Mutating an antibody Fv against a DUF190 domain-containing protein

The target is a DUF190 domain-containing protein, with this sequence: MRGFLVIFFTQQSRRHQGKMLGDWIVDLAKEMGLRGATLSTGIEGFGHTGRLHSSHFFEFADQPTEIRMAITEDESDRLFKRLEAEDFSVFFIKTPIEMGSVGKNTNGPHSA

The starting antibody, numbered sequentially along each chain, is: VH: QITLKESGPTLVKPTQTLTLTCTVSGFSLKYNRIHWIRQPPGKALEWLGVIKGLGTKRYNAAFMSRLTITKDNSKNQVVLTMNNMDPVDTATYYCARLDNFHDGFAYWGQGTLVTVSS VL: DIQMTQSPSSLSASVGDRVTITCKASQDIDEELAWYQQKPGKAPKLLIYDADNLATGVPDRFSGSGYGTDFTFTISSLQPEDIATYFCQQYYTLPRTFGQGTKLEIK

This is the structural model for those sequences.
Amino acid sequence: MRGFLVIFFTQQSRRHQGKMLGDWIVDLAKEMGLRGATLSTGIEGFGHTGRLHSSHFFEFADQPTEIRMAITEDESDRLFKRLEAEDFSVFFIKTPIEMGSVGKNTNGPHSA
Amino acid sequence: QITLKESGPTLVKPTQTLTLTCTVSGFSLKYNRIHWIRQPPGKALEWLGVIKGLGTKRYNAAFMSRLTITKDNSKNQVVLTMNNMDPVDTATYYCARLDNFHDGFAYWGQGTLVTVSS
Amino acid sequence: DIQMTQSPSSLSASVGDRVTITCKASQDIDEELAWYQQKPGKAPKLLIYDADNLATGVPDRFSGSGYGTDFTFTISSLQPEDIATYFCQQYYTLPRTFGQGTKLEIK
């Protein structure tokens, strides 16, 4: 099936409505009934500011976070429409994908 | 290079309608939001409103009754219209855009001073 | 609306001095606060976002701190080019609101 890989990039320090922004995005995806979302946290990286982000520096542990979703075109349209209501910005990438399951069998009367 | 530039009249008479155009370059209005902000001489900045990528609008309640923001994505233009101008509306008017990664205003136009007087 | 109260309203300091400006929000805004520099006749320039993060290309002598209602902006060693007015701005809720500003002068 065709869809999109959508990845949001943020940092643990970023918050929205009293939550970490990454958690907020995952909660929204769940509330909208999207296929799934994965939050991951990096140990070290840098972004557009060139500033080092690392969990190794406890005092400045602003870890990079990513939220990944493999979703249909309709789900993507609904997600970005819903995000339009919000007053924050977040960097994303969106790329066309083909997705599906392998090795999974249907439970039918002809299954072994 | 991301740029924003305000254009329009610098002098408006009381009761007239102000129309300002923000012309943008280096990004798409389809996926980016444009805010309007003004600064009366010697005073704090005042947020007026925003037009979002899909056309959703939010206005400061203090100006909502006389403020309209529209855009034309193909022309890279955002238009501010403010009715019934008064001398207290004399200000420098800016269009601005947020950063890609956070909610600070990273990109500003140069601003245009609009004087409202007889 | 969230009122942003800045202090002091003006400040005079020497080159090399440490400068501190405070900003108070009328309600809890988490860390959703930015600091801007504005020189006469120019648009504001973003210095700090999310209370304590430097914007792209901003020198390390600028810093910010705070959470909730009380926020601090610091220049660790004042330079001649830092003559400007400095504003805080909250973005926790709309309308976005700005402090009245602090005019910084060099002795």
């Amino acid at each position: 099936m065709r869809g999109f890989l959508v990845i949001f990039f943020t940092q643990q320090s970023r918050r929205h409505q009293g939550k970490m922004l990454g958690d907020w995005i995952v909660d929204l995806a769940k509330e909208m009934g999207l296929r799934g979302a994965t939050l991951s946290t990096g140990i070290e990286g840098f972004g557009h500011t060139g500033r080092l982000h690392s969990s190794h520096f406890f005092e400045f542990a602003d870890q990079p976070t990513e939220i990944r979703m493999a979703i249909t075109e309709d789900e993507s349209d609904r997600l970005f429409k819903r995000l339009e209501a919000e007053d924050f910005s977040v960097f994303f990438i969106k790329t066309p994908i083909e997705m599906g399951s392998v090795g999974k069998n249907t439970n039918g009367p002809h299954s072994a | 290079q991301i740029t924003l530039k305000e254009s329009g009249p610098t002098l408006v008479k009381p009761t007239q309608t102000l129309t300002l155009t923000c012309t943008v370059s280096g990004f798409s209005l389809k996926y980016n939001r444009i805010h309007w902000i003004r600064q009366p001489p010697g005073k704090a900045l005042e947020w007026l409103g925003v037009i979002k990528g899909l056309g959703t609008k939010r206005y400061n309640a203090a100006f909502m009754s006389r403020l309209t923001i529209t855009k034309d994505n193909s022309k890279n233009q955002v238009v501010l219209t403010m009715n019934n101008m008064d001398p207290v509306d004399t200000a420098t008017y800016y269009c601005a855009r947020l950063d890609n990664f956070h909610d600070g205003f990273a990109y500003w136009g140069q601003g245009t001073l609009v004087t409202v007087s007889s | 609306d969230i009122q942003m109260t800045q202090s002091p309203s003006s400040l005079s300091a020497s080159v090399g001095d440490r400068v501190t400006i405070t900003c108070k929000a009328s309600q809890d805004i988490d860390e959703e606060l930015a600091w801007y520099q504005q020189k006469p006749g120019k648009a504001p320039k973003l210095l700090i976002y999310d209370a304590d993060n430097l914007a792209t290309g901003v020198p390390d002598r600028f810093s910010g701190s705070g959470y909730g209602t009380d926020f601090t902006f610091t220049i660790s060693s004042l330079q001649p080019e830092d003559i400007a007015t400095y504003f805080c701005q909250q973005y926790y809720t709309l309308p976005r609101t700005f402090g009245q500003g602090t005019k910084l002068e060099i002795k």

All structures and binding effects described here are computed by a model rather than measured.

The first candidate combines VH R33Q/G53P with VL E31M/N53K, and it is predicted to enhance binding. In CDR-H1, VH R33 hydrogen-bonds to the backbone of target L83 and E86, whereas glutamine only grazes target F88 and S89. VH P53 in CDR-H2 makes little contact, but proline may stiffen the loop, where VH L54 now packs against target F80 and VH T56 bonds to target K81. VL M31 in CDR-L1 gives up a backbone bond to target R15, while VL K53 in CDR-L2 gains a hydrogen bond to target S13. No single mutation can take the credit, and all four pass into the running best.

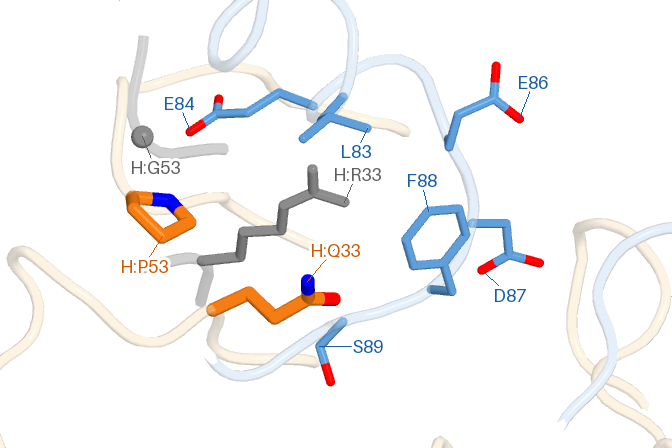
VH R33Q/G53P near target L83, E84 and E86 to S89, with old side chains in gray, new ones in orange and target residues in blue. The close-ups each come from a single predicted structure, whose polar contacts are dashed; the text follows the consensus of the predictions, so the two can differ.

VH R58K/N100D, in CDR-H2 and CDR-H3, favors binding in the model. VH K58 rests against target A85, which the arginine only brushed, while VH position 100 stays at the fringe near target F91. Elsewhere, VH Q33 now bonds to the backbone of target F88, VH L98 meets target S89, and VL R96 forms a salt bridge with target D87. The benefit may therefore come from how the surrounding loops settle. Both mutations are kept.

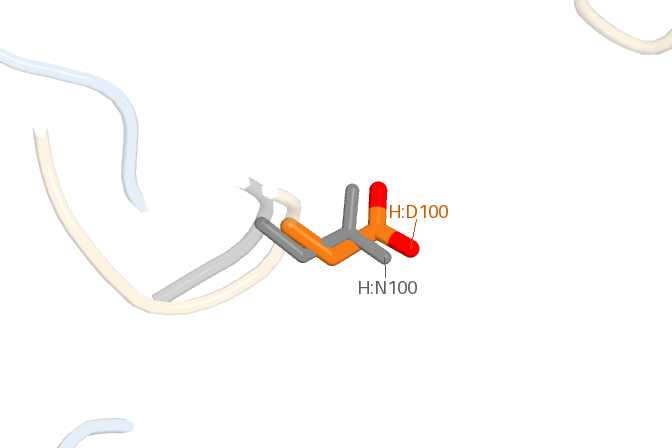
VH N100D, with no target residue close enough to be drawn.

Against the running best, VL Y92R in CDR-L3 is expected to lose on binding. The tyrosine lies against target Q17 and hydrogen-bonds to it through its own backbone. Arginine does neither and only skims target G18. A flexible, charged side chain seems a poor substitute for a flat ring here, so the tyrosine stays.

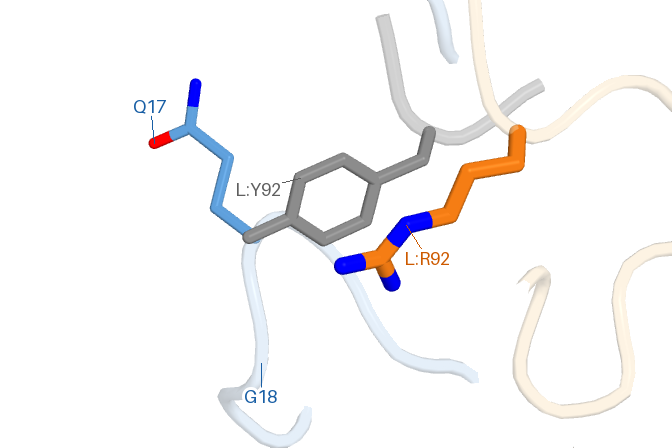
VL Y92R beside target Q17 and G18.

VH Q33R/P53G, which restores two starting residues, is a predicted loss for binding. The arginine recovers its bonds to the backbone of target L83 and E86, and VH K52 and VH K58 form salt bridges with target D87. In exchange, VH L54 leaves target F80, VH T56 releases target K81, and VL R96 loses target D87. This suggests that the glutamine and proline pair is useful for the fit it allows nearby, and the pair is retained.

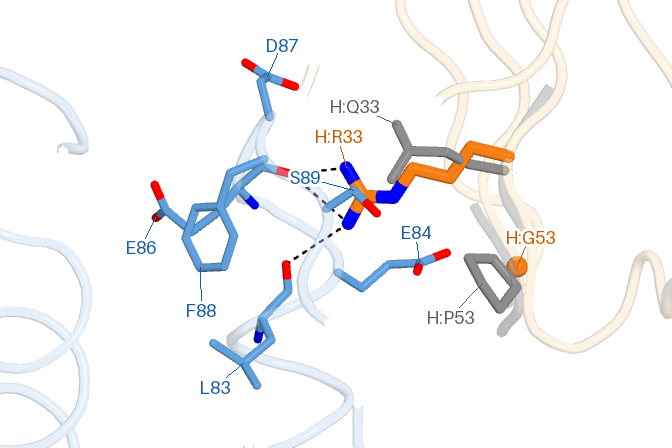
VH Q33R/P53G near target L83, E84 and E86 to S89.

The next candidate carries VL Y92F, and the computed outcome for binding is essentially no change. Phenylalanine preserves both the packing and the backbone hydrogen bond with target Q17. Read alongside the arginine result, this implies that the ring matters and its hydroxyl is dispensable. With nothing gained, the running best keeps tyrosine.

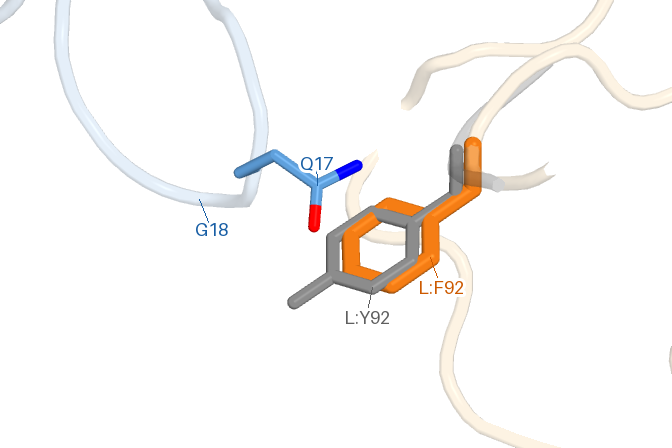
VL Y92F beside target Q17 and G18.

In the modelled complex, VL R96N in CDR-L3 reduces affinity. The arginine forms a salt bridge with target D87, while the shorter, neutral asparagine finds no stable partner. VH K58 picks up target D87 instead, apparently without making up the difference. VL R96 remains.

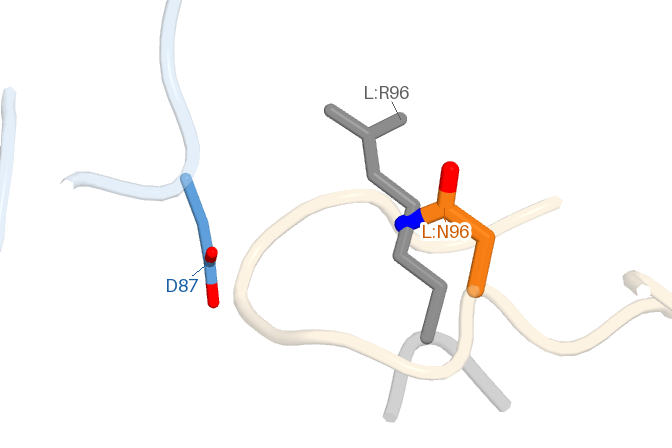
VL R96N near target D87.

VH Q33S/L54Y/D103L together with VL E32L is predicted to reduce binding sharply. The antibody adopts a different pose, in which VH Y54 spreads over target D77, F80, K81 and E84. However, replacing VH D103 in CDR-H3 with leucine removes a salt bridge to target R14 and a bond to the backbone of target S89. VH S33 and VL L32 also lose the bonds that their predecessors made to the target backbone. The lost polar contacts plausibly outweigh the tyrosine's broader reach, though the four effects cannot be separated. None is kept.

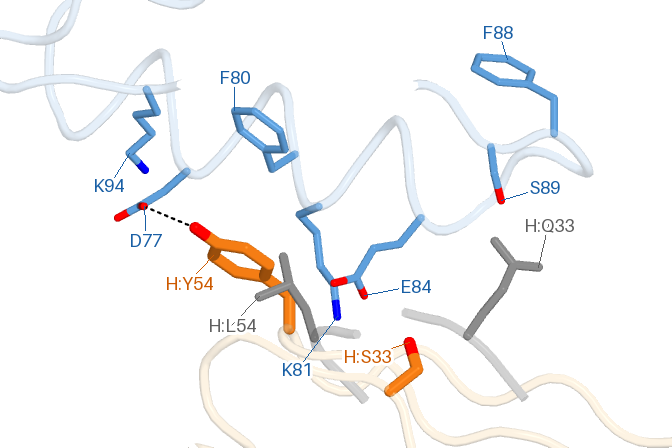
VH Q33S/L54Y among target D77, F80, K81, E84, F88, S89 and K94.

VL Y49S, in the framework next to CDR-L2, disfavors binding in the model. Neither side chain holds a consistent contact with the target in this comparison, so the contacts do not explain the result. The tyrosine is retained.

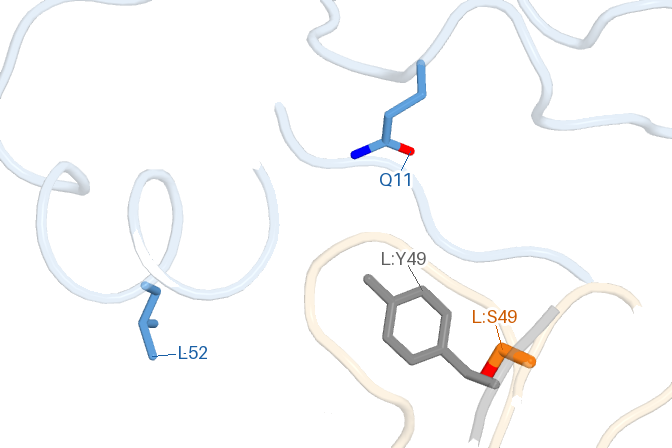
VL Y49S with target Q11 and L52.

Against the running best, VH L98P with VL E32Q is expected to tie on binding. The proline in CDR-H3 loses the leucine's packing against target S89. In CDR-L1, VL E32 touches target H16 and bonds to the backbone of target Q17 and G18, whereas glutamine bonds to the backbone of target R15. New bonds from VH K58 and VH D103 may offset the losses. Neither mutation is adopted.

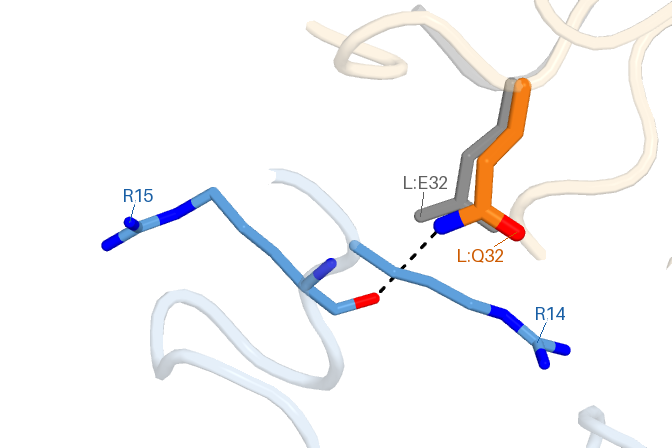
VL E32Q near target R14 and R15, with the old binder laid onto the new pose.

VH L54S/D103Y is a large predicted loss for binding. The model cannot place this candidate reliably, so only the old contacts offer a clue. Serine is probably too small to cover target F80, K81 and E84 as leucine does, and tyrosine lacks the charge that pairs VH D103 with target R14. Both candidates that alter these two positions fare badly, but neither shows which matters more. The running best is unchanged.

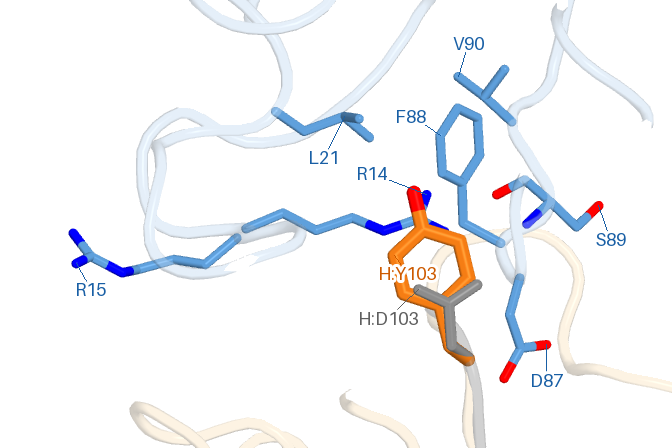
VH D103Y laid onto the earlier design's pose, near target R14, R15, L21 and D87 to V90.

VL D30S is made in CDR-L1, and the computed outcome for binding is a large improvement. The aspartate lies against target R15 and G18 and forms a salt bridge with that arginine, while serine scarcely reaches either residue. Its neighbors gain, with VL M31 now packing against target R14 and VL E32 against target R15. A small, neutral side chain may let the loop seat better, which would make even a salt bridge worth giving up. VL S30 joins the running best.

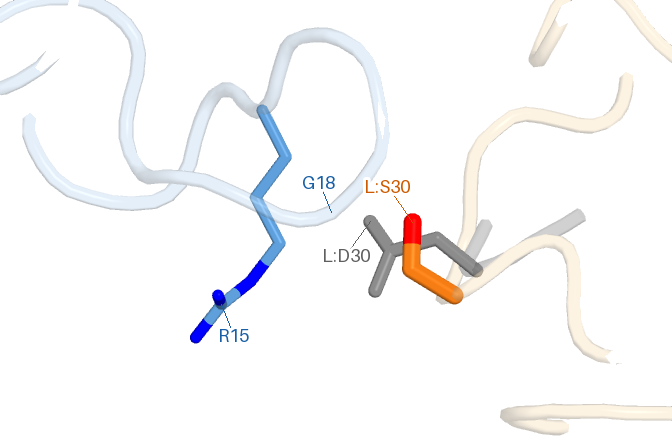
VL D30S beside target R15 and G18.

In the modelled complex, VH D99A with VL L94Y greatly reduces affinity. In CDR-H3, VH D99 only brushes target H56 and S89, and alanine makes no lasting contact. In CDR-L3, VL Y94 sits against target D87 as the leucine did. VH L98 comes away from target S89, but these modest changes hardly account for so large a drop. Both mutations are discarded.

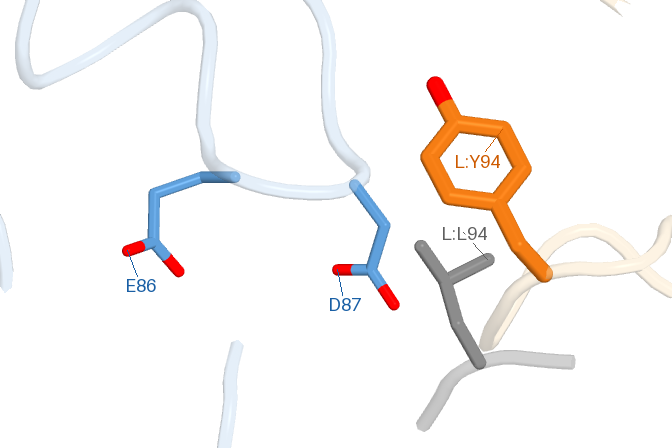
VL L94Y beside target E86 and D87.

VH D100N with VL S30D, a return to two starting residues, is predicted to weaken binding greatly. VH position 100 remains peripheral. VL D30 regains its salt bridge with target R15, but VL E32 loses contacts with target R15 and G18, and VL K53 loses its bond to target S13. This fits the idea that aspartate at VL position 30 hinders its neighbors, although the share due to VH D100N is unknown. Neither reversal is kept.

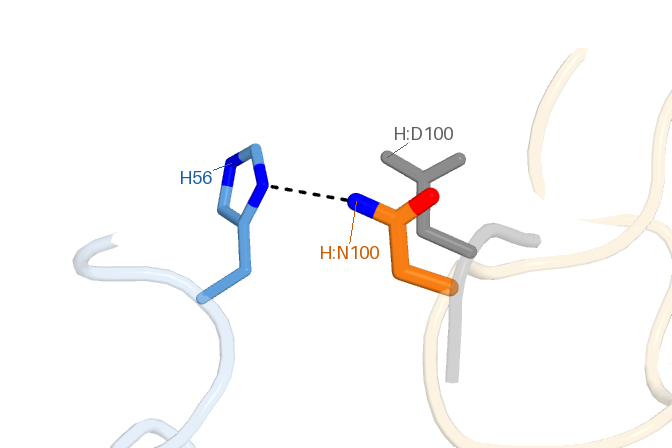
VH D100N near target H56.

VL T93N in CDR-L3 has a neutral influence on predicted binding. Asparagine forms a hydrogen bond with target Q17, which threonine only grazes, and VL K53 gains packing against target D62. A new hydrogen bond often just replaces one to water, which may be why no benefit appears. The threonine stays.

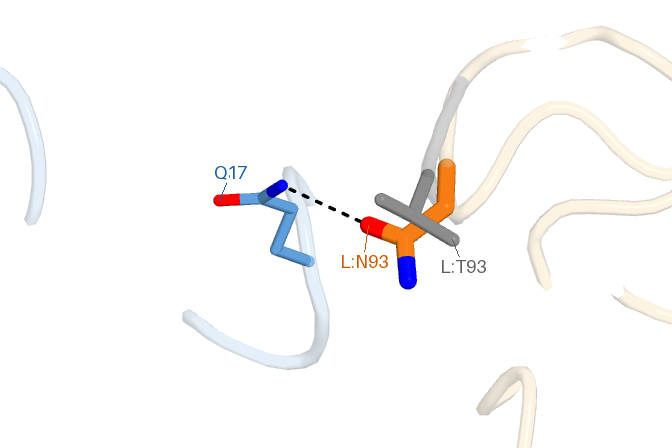
VL T93N beside target Q17.

Against the running best, VL E32R is expected to lose on binding. The glutamate fits against target R15 and H16 and bonds to the backbone of target Q17 and G18. Arginine instead bonds to the backbone of target D87 and brings its positive charge close to target R14, and the pose shifts. Repulsion and the lost hold on this target loop are likely causes, so VL E32 is retained.

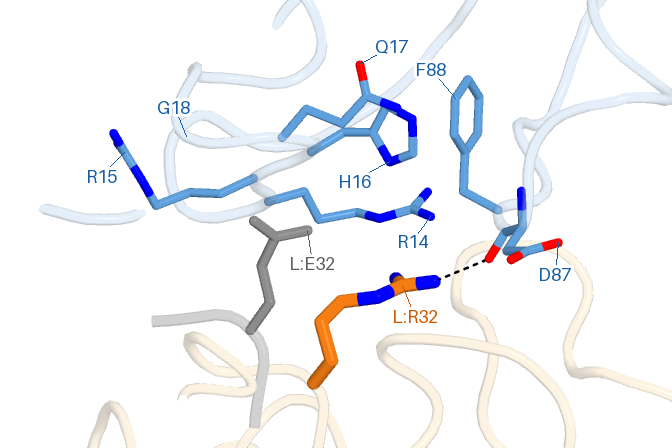
VL E32R among target R14 to G18, D87 and F88.

VH Q33R with VL M31I/A55H/T93K is a large predicted loss for binding. VH R33 again bonds to the backbone of target L83 and E86, and again the CDR-H2 contacts with target F80 and K81 disappear, this time with VH P53 present. VL I31 keeps the methionine's packing against target R15 but not R14. VL K93 loses a light touch on target Q17, and VL position 55 in CDR-L2 has no stable contact either way. The recurring pattern casts suspicion on VH R33 without isolating it. The candidate is dropped.

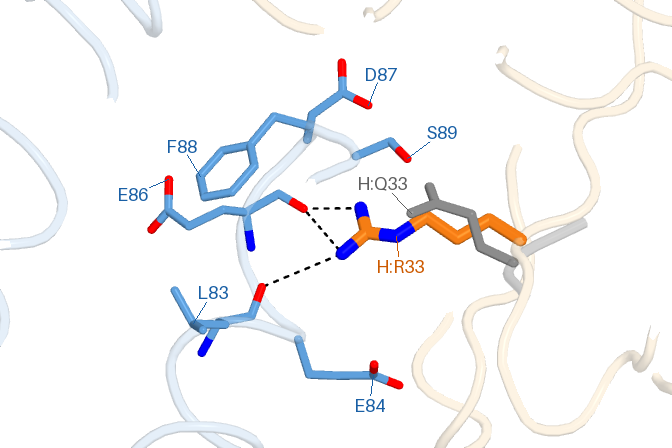
VH Q33R near target L83, E84 and E86 to S89.

VL D50S/Y92R is introduced, and the computed outcome for binding is a steep decline. Serine in CDR-L2 removes a negative charge at the edge of target R14 and only skims target S13. VL R92 does pack against target Q17 this time, but VL M31 loses target R14 and VH Q33 loses its bond to target F88. Both mutations make VL more positive near target R14 and R15, which may explain the decline. Neither is carried forward.

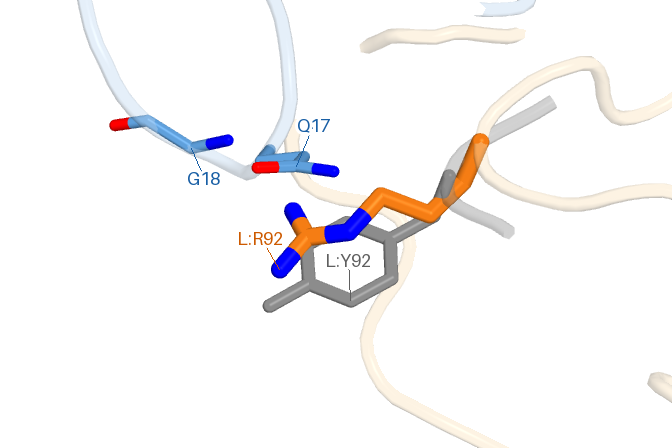
VL Y92R beside target Q17 and G18.

The best design overall is the candidate that introduced VL D30S. It carries VH R33Q/G53P/R58K/N100D and VL D30S/E31M/N53K, has a confidently modelled interface, and is predicted to bind far better than the starting antibody.

Its sequence is: VH: QITLKESGPTLVKPTQTLTLTCTVSGFSLKYNQIHWIRQPPGKALEWLGVIKPLGTKKYNAAFMSRLTITKDNSKNQVVLTMNNMDPVDTATYYCARLDDFHDGFAYWGQGTLVTVSS VL: DIQMTQSPSSLSASVGDRVTITCKASQDISMELAWYQQKPGKAPKLLIYDADKLATGVPDRFSGSGYGTDFTFTISSLQPEDIATYFCQQYYTLPRTFGQGTKLEIK

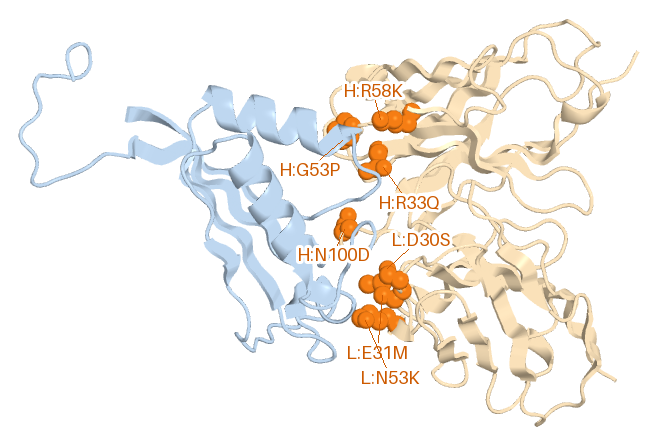
The whole final complex, with the target in pale blue, the binder in pale orange and the side chains that differ from the start as orange spheres.

The predictions favor a binder that holds two parts of this target together. Along target F80 to S89, they favor hydrophobic VH L54 and hydrogen-bonding VH K52 and VH T56 around target E84, neutral VH Q33 paired with VH P53, and positive VL R96 opposite target D87. Acidic VH D103 links this stretch to target R14, while aromatic VH F101 lies against target H56, F57 and F91. Of these, only VL R96 is tested alone, so the others rest on grouped mutations or modelled contacts.

Along target S13 to G18, the clearest preference is for small, neutral serine over aspartate at VL position 30, alongside VL M31 for packing and a polar side chain such as VL E32 for bonding to the target backbone. Either tyrosine or phenylalanine suits VL position 92. The predictions also favor keeping VL Y49, which packs against and hydrogen-bonds to target H56 in the final model. They disfavor arginine at VL positions 32 and 92, combinations that restore VH R33, replacing VH L54 and VH D103 together, and pairing VH D99A with VL L94Y. Throughout, an added salt bridge or hydrogen bond is best judged by what happens to the contacts around it.